The surface covered by this nanobody lay on a bacterial four-helix bundle protein, where helical faces and their adjoining loops presented both hydrophobic and charged side chains. All structures were computed, and each reported effect rests on a model's assessment of the interface, not on measurement.

Target sequence: MSNMKNYKNLIVWQKAHANDVMVIELIESFKNCISLNVIGRQLMKFITSMSADIAEGHQSFVGKRYSAFLNYALRSTYGSDNWLTLSVDSPRLNGKIDKALLESIRSRNIEVIKKLSTIIKRLRKRSVTEQPHSLMA

Starting nanobody: QVQLVESGGGLVQPGGSLRLSCVASGFTSRTPILNWFRQAPGKEREFVAGVLVRSGITYYADSVKGRFTVSRDDAKNTVYLQMNSLKPEDTGVYYCKRTFGFTGSELWGQGTQVTVSS

Predicted complex (target, then binder):
Amino acid sequence: MSNMKNYKNLIVWQKAHANDVMVIELIESFKNCISLNVIGRQLMKFITSMSADIAEGHQSFVGKRYSAFLNYALRSTYGSDNWLTLSVDSPRLNGKIDKALLESIRSRNIEVIKKLSTIIKRLRKRSVTEQPHSLMA
Amino acid sequence: QVQLVESGGGLVQPGGSLRLSCVASGFTSRTPILNWFRQAPGKEREFVAGVLVRSGITYYADSVKGRFTVSRDDAKNTVYLQMNSLKPEDTGVYYCKRTFGFTGSELWGQGTQVTVSS
Repeated sequence: MSNMKNYKNLIVWQKAHANDVMVIELIESFKNCISLNVIGRQLMKFITSMSADIAEGHQSFVGKRYSAFLNYALRSTYGSDNWLTLSVDSPRLNGKIDKALLESIRSRNIEVIKKLSTIIKRLRKRSVTEQPHSLMA
Repeated sequence: QVQLVESGGGLVQPGGSLRLSCVASGFTSRTPILNWFRQAPGKEREFVAGVLVRSGITYYADSVKGRFTVSRDDAKNTVYLQMNSLKPEDTGVYYCKRTFGFTGSELWGQGTQVTVSS
């Protein structure tokens, strides 16, 4: 239990976790229809994977393996953005979705993307500089 | 019958503060989303701030972040919008809205006028 609270101190995890809660409330507010049932299931899959991959990567790994888990989280963030974008762009879903909450989630996802990308770049830079100089040509 | 009633609007100088209230009366659903919107003269309604009532998570339009705060009093079935550092561009009619999930219905209040001018 005490080791688990370490990932909870990460700002990127805190933002991802809040997005999970926001997506759940958004899905619960959907007007019942076939399209939104499908979209809701996809959103749940991607947004919950995002925060889970951040937590697992931070707690379990360093270096390249940590970076790999953050890339999984980044892919999940883009996957969730795809479905949120479809929900905004489909005129037939007007009046069936709380657009204000949806747009706030999209904005927060951008913040998560930026933070994940920054961390991944830092991890790749450290990996490159730690390689031994094996050849003098 | 569920009704939303906004109150607390008025005339205030730039830099001043107001607290708006949104009171729900009558039978209420468990719909957890309440949003504040505003409409300036000649413009369309725009989102201001919102709250997820069950979790307490708040979210804000960029134009009001750091100046406005949403809070709630569940015992009074009331959501508040604390507006600080008011600017003339905050002038408009402020509405609260609840979205009901299983029907997709929206419930809007009648609005309360906020005027920020010297």

Numbering runs sequentially along each chain, without an antibody scheme. At the outset, the binder's CDR2 lay over target Val21, Met22, Glu25 and Leu101, while CDR1 and CDR3 met target Asp98. Each step altered the binder and was compared with the working design, the best found up to then.

Predicted affinity for the first variant, p.Ile33Val/p.Gly101Ser, went down sharply. Binder Ile33 had rested against target Asp98 and Leu101, and binder Gly101 had grazed the target from Glu28 to Phe30. The variant could not be placed reliably, and either change might have been responsible.

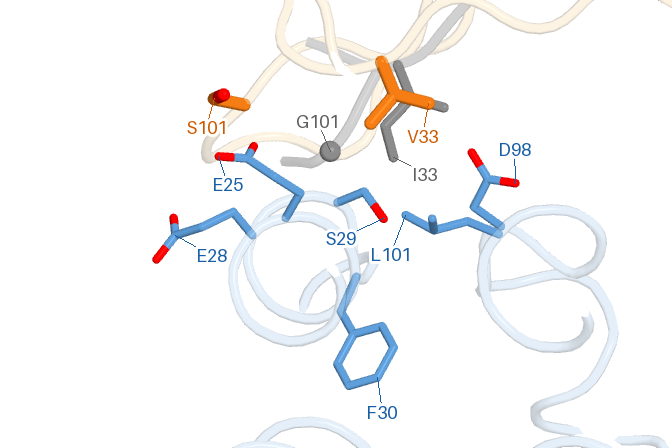
p.Ile33Val/p.Gly101Ser near target Glu28, Asp98 and Leu101, with old side chains gray, new ones orange and target residues blue. Dashes in these pictures mark polar contacts in a single prediction; only those that persist from model to model count as bonds in the text.

With p.Glu106Gln, the binder was predicted to bind better. The glutamate in CDR3 had made no steady contact, whereas glutamine brushed target Gly95, Ile97 and Asp98, and binder Thr99 now nestled against Asp98. Removing a negative charge near that aspartate plausibly eased repulsion. This became the working design.

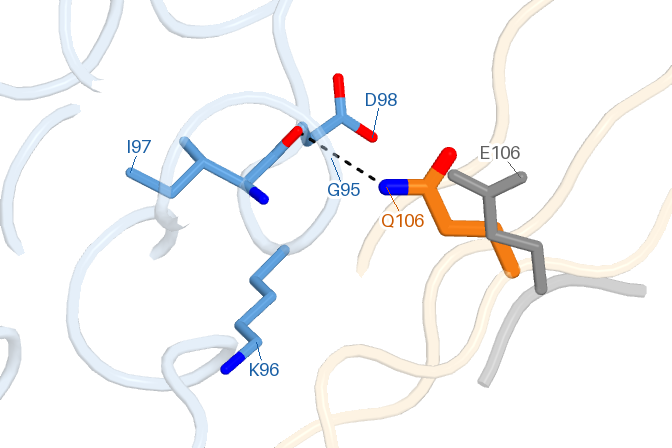
p.Glu106Gln beside target Gly95, Lys96, Ile97 and Asp98.

Against it, p.Arg30Asn/p.Phe100Val won on predicted affinity. Binder position 30 had no lasting contact with either side chain, and position 100 only skimmed target Ser29 before and after. Salt bridges appeared elsewhere, from binder Arg54 to target Glu25 and from binder Lys97 to target Asp98, suggesting an indirect benefit. Both changes were kept.

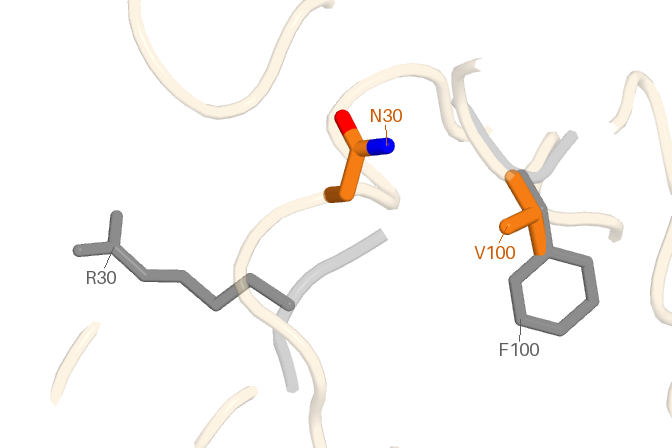
p.Arg30Asn/p.Phe100Val, with no target residue close enough to draw.

The modelled affinity of p.Ser55Phe/p.Phe102Tyr decreased greatly. Binder Ser55 had just reached target Val21, and binder Phe102 had shared a backbone-to-backbone hydrogen bond with target Glu28. No dependable pose remained. Both changes added bulk, so crowding was one possible cause.

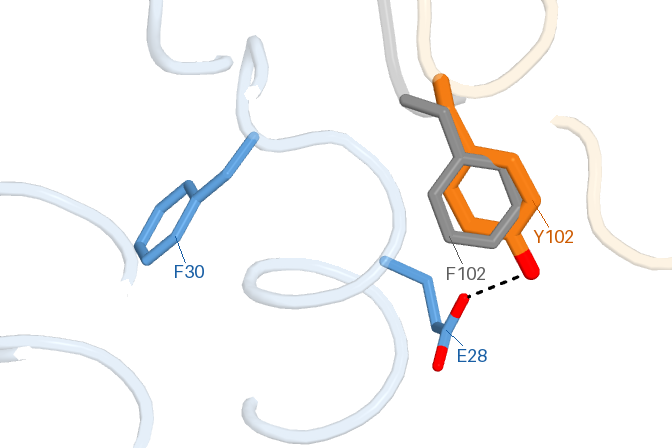
p.Phe102Tyr with target Glu28 and Phe30.

The next step made p.Ile57Ser/p.Gly101Leu, and the predicted outcome was a steep decline. Binder Ile57 had covered target Val21 and Met22, while binder Gly101 lightly touched target Glu28 and Ser29. The model could not settle on a complex. A small, polar serine would cover that hydrophobic patch poorly, though the leucine may also have contributed.

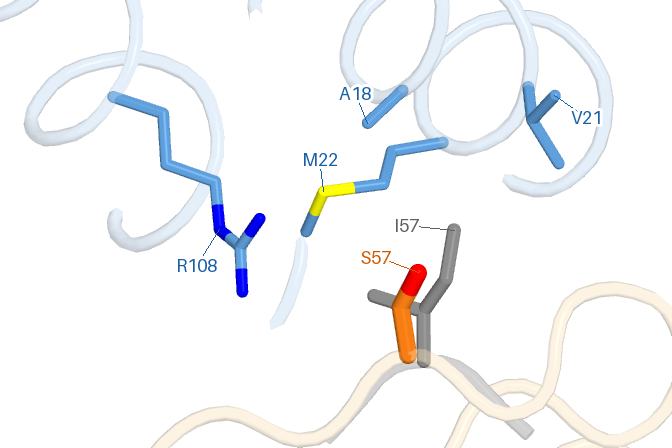
p.Ile57Ser overlaid on the earlier pose, near target Ala18, Val21 and Met22.

The computed interaction suffered badly with p.Ile33Gln/p.Leu52Met. Binder Ile33 and Leu52 had both leaned on target Leu101, with Leu52 also meeting target Met22 and Glu25. The variant's placement was uncertain. Longer, more flexible side chains, one of them polar, may have fitted less snugly than the branched originals.

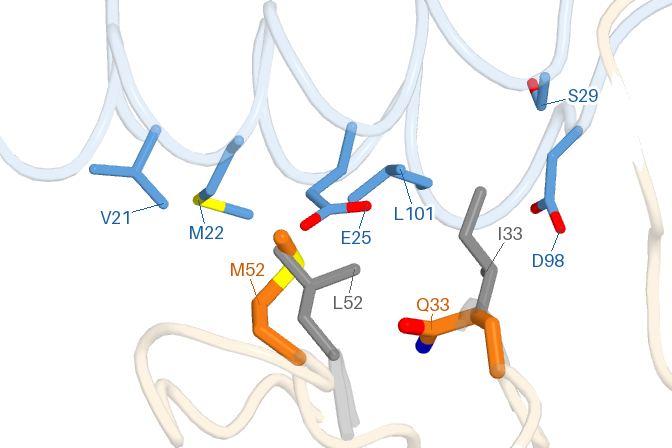
p.Ile33Gln/p.Leu52Met overlaid on the earlier pose, near target Met22, Glu25, Asp98 and Leu101.

Predicted affinity for p.Leu34Ala/p.Gly101Glu went up. Neither leucine nor alanine at binder position 34 held a target contact, and the new glutamate grazed target Glu28 and Ser29 just as glycine had. The contacts did not explain the gain, but glycine was evidently dispensable here. The pair joined the working design.

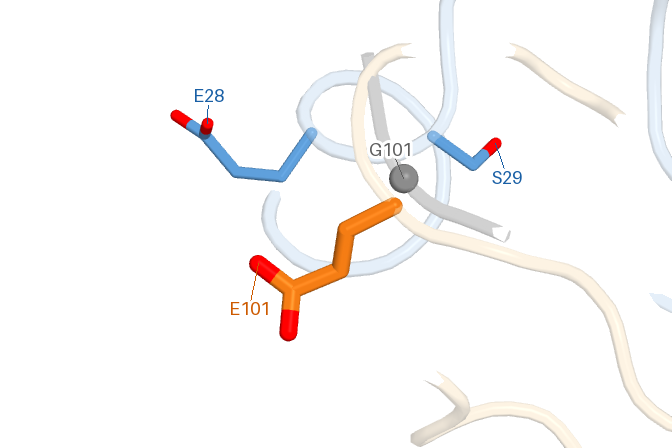
p.Gly101Glu beside target Glu28 and Ser29.

Given p.Ile33Val/p.Asn35Gln, the binder was expected to bind worse. Valine still reached target Leu101 but no longer Asp98, while glutamine preserved asparagine's hydrogen bond to that aspartate. Binder Thr99 also lost its packing against Asp98, and binder Gln106 lost a hydrogen bond to the backbone of target Ile97. Together, the shorter and longer side chains seemed to loosen the fit around this target loop.

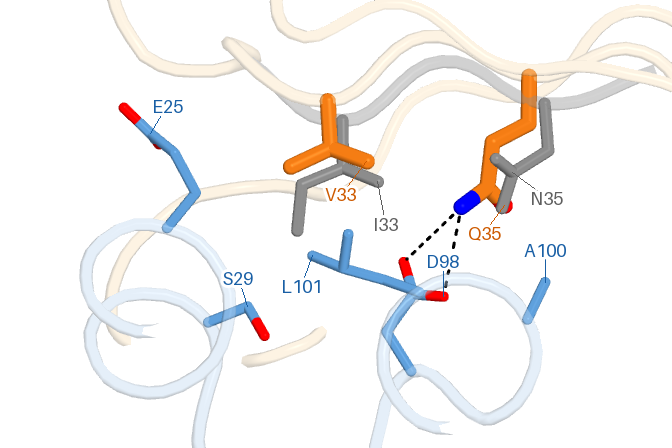
p.Ile33Val/p.Asn35Gln near target Asp98, Ala100 and Leu101.

Against the working design, p.Leu52Phe lost heavily on predicted affinity. The leucine had sat among target Met22, Glu25 and Leu101, and phenylalanine yielded no trustworthy pose. Since both are hydrophobic, this lone change pointed to shape: a rigid ring probably did not fit the space.

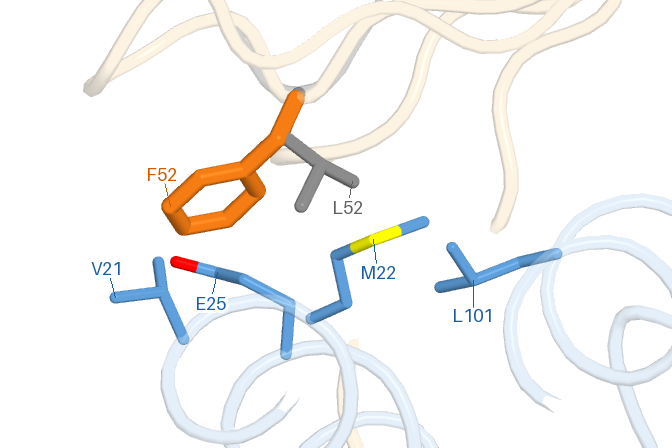
p.Leu52Phe overlaid on the earlier pose, among target Val21, Met22, Glu25 and Leu101.

The computed affinity of p.Arg54Gln/p.Phe102Asp decreased steeply. By now binder Arg54 only brushed target Glu25, while binder Phe102 retained its backbone bond to target Glu28. No convincing complex emerged. Losing a positive charge and adding a negative one near these glutamates could both have been unfavorable.

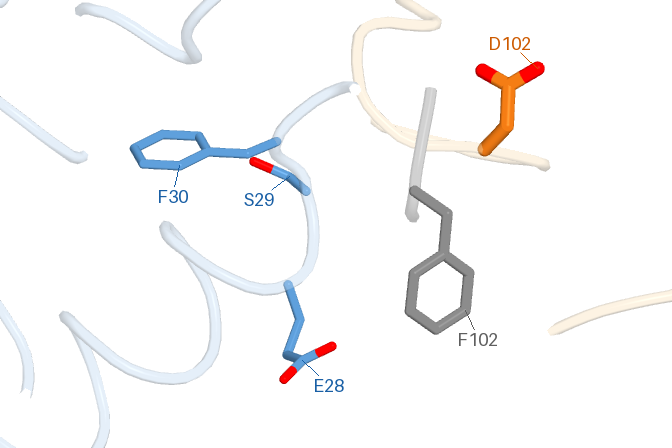
p.Phe102Asp overlaid on the earlier pose, near target Glu28, Ser29 and Phe30.

When p.Arg54Lys/p.Tyr59Leu was made, the predicted result was a large decline. Binder Arg54 had been in slight contact with target Glu25, whereas binder Tyr59 had spanned target Met22, Leu101 and Ser104. The variant had no secure placement. Lysine kept the charge, making loss of the broad aromatic ring the likelier, though unproven, cause.

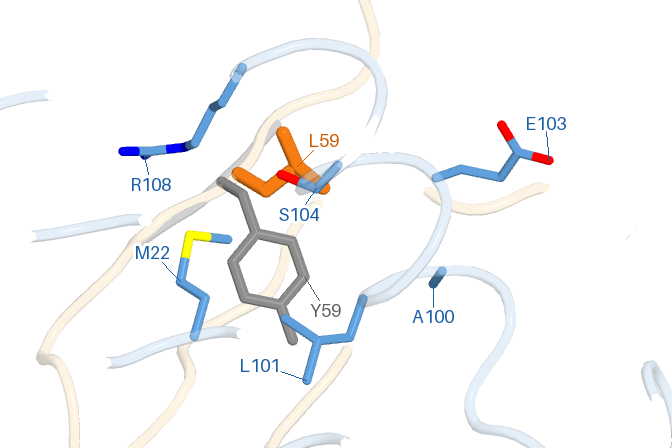
p.Tyr59Leu overlaid on the earlier pose, near target Met22, Leu101 and Ser104.

The modelled interaction suffered severely with p.Leu52Trp. Leucine's contacts with target Met22, Glu25 and Leu101 gave way to an unresolved binding mode. Like phenylalanine, the still larger tryptophan suggested that this site had little spare room.

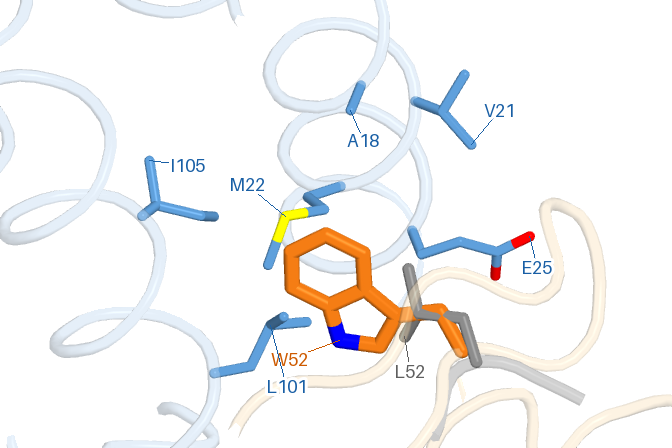
p.Leu52Trp overlaid on the earlier pose, among target Met22, Glu25 and Leu101.

Predicted affinity for p.Tyr59Leu/p.Thr99Val fell a long way, and the model gave no firm pose. Besides removing the ring over target Met22, Leu101 and Ser104, this step replaced binder Thr99, which had both packed against and hydrogen-bonded to target Asp98. Valine resembles threonine in shape but lacks its hydroxyl. Either loss might have sufficed.

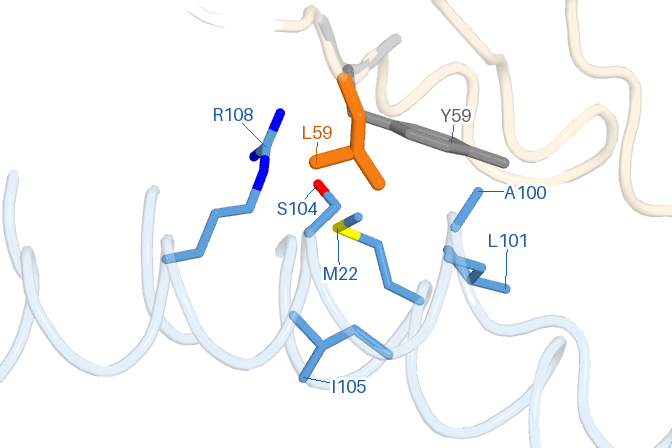
p.Tyr59Leu overlaid on the earlier pose, near target Met22, Leu101, Ser104 and Arg108.

With p.Thr58Trp, the binder was predicted to bind far worse, and it could not be docked with any certainty. Binder Thr58 had hydrogen-bonded to target Arg108 through its backbone, which tryptophan could also do in principle. That contact alone therefore did not explain the result; the new side chain may have disturbed the shape of CDR2.

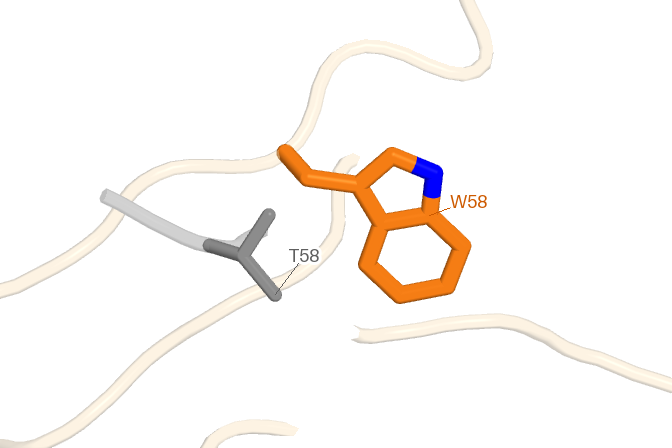
p.Thr58Trp, with no target residue close enough to draw.

Compared with the working design, p.Leu52Phe/p.Thr103Lys lost by a wide margin on predicted affinity. Binder Leu52 had nestled against target Met22, Glu25 and Leu101, and binder Thr103 had skimmed target Ser29, Phe30 and Lys31. The pose was again unreliable. Phenylalanine had done this by itself, so little could be learned about the lysine.

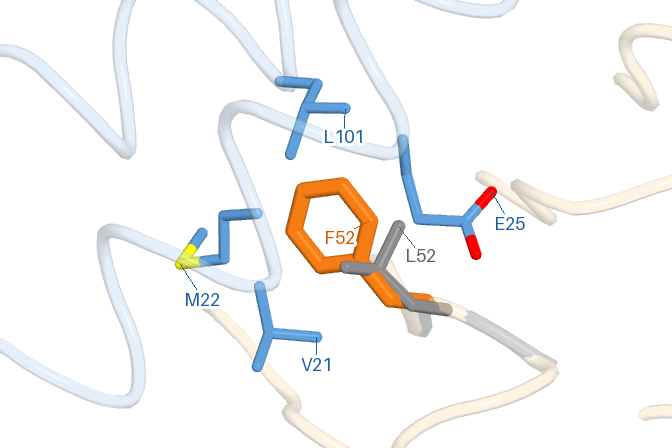
p.Leu52Phe overlaid on the earlier pose, near target Met22, Glu25 and Leu101.

The predicted affinity of p.Ser29Val was roughly maintained. Neither side chain at this CDR1 position engaged the target steadily. Binder Phe102 gained packing against target Glu28, but without a clear benefit, so the working design kept its serine.

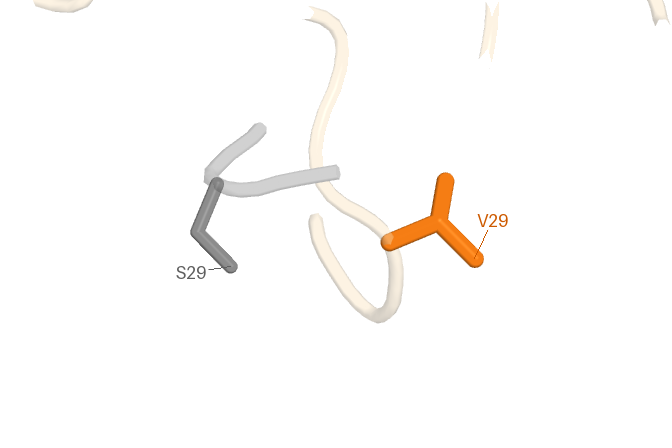
p.Ser29Val, with the old binder laid onto the new pose and no target residue close enough to draw.

Another step made p.Arg54Leu/p.Thr58Ile, and the computed outcome was a major decline. Binder Arg54 had lightly touched target Glu25, and the backbone of binder Thr58 had bonded to target Arg108. No credible pose was found. Hydrophobic side chains may have suited these CDR2 positions poorly, but the two effects could not be separated.

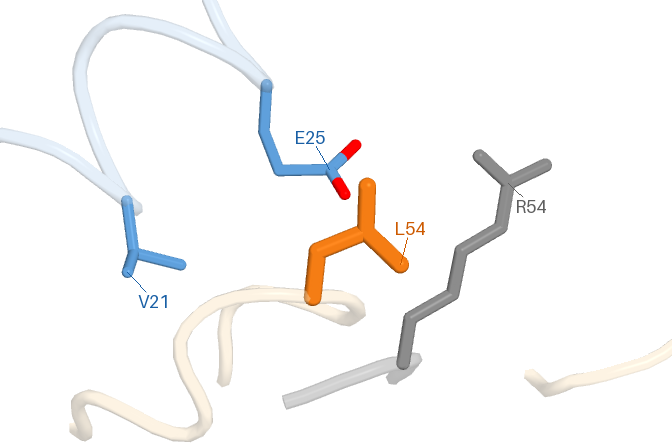
p.Arg54Leu overlaid on the earlier pose, near target Val21 and Glu25.

The best design overall carried p.Arg30Asn/p.Leu34Ala/p.Phe100Val/p.Gly101Glu/p.Glu106Gln. It was predicted to bind far better than the starting nanobody, with moderate confidence in the modelled interface.

Final nanobody: QVQLVESGGGLVQPGGSLRLSCVASGFTSNTPIANWFRQAPGKEREFVAGVLVRSGITYYADSVKGRFTVSRDDAKNTVYLQMNSLKPEDTGVYYCKRTVEFTGSQLWGQGTQVTVSS

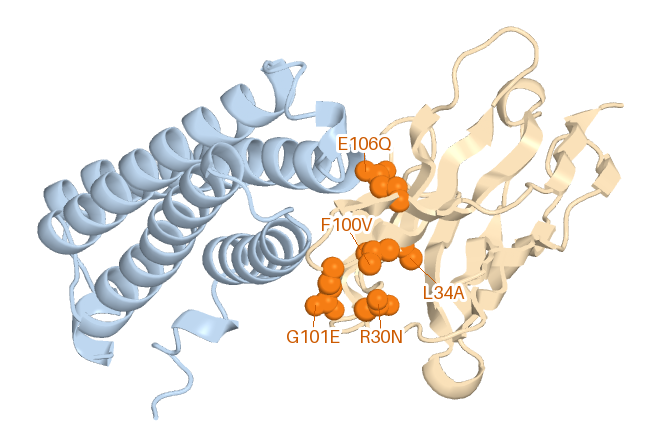
The final complex, with the target pale blue, the binder pale orange and side chains differing from the start as orange spheres.

For this target, the predictions favored close-fitting cover of its hydrophobic patch. Binder Ile33 and Leu52 met target Leu101, binder Ile57 covered target Ala18, Val21 and Met22, and the ring of binder Tyr59 spanned target Met22, Leu101 and Ser104. The binder's framework residues Phe37 and Phe47 lay against target Ala100.

Around target Asp98, the predictions favored hydrogen-bond donors and positive charge, supplied by binder Asn35, Thr99 and Lys97, with neutral Gln106 in place of an acid. Backbone hydrogen bonds secured the edges, from binder Thr58, Phe102 and Gly104 to target Arg108, Glu28 and Ser29, respectively.

The clearest things to avoid were aromatic rings at binder position 52 and tryptophan at 58. Replacing binder Ile33, Arg54, Ile57, Tyr59, Thr99 or Phe102 also looked risky, although only paired changes tested them. The predicted gains came from leaving the central contacts intact and adjusting positions that had touched the target lightly or not at all.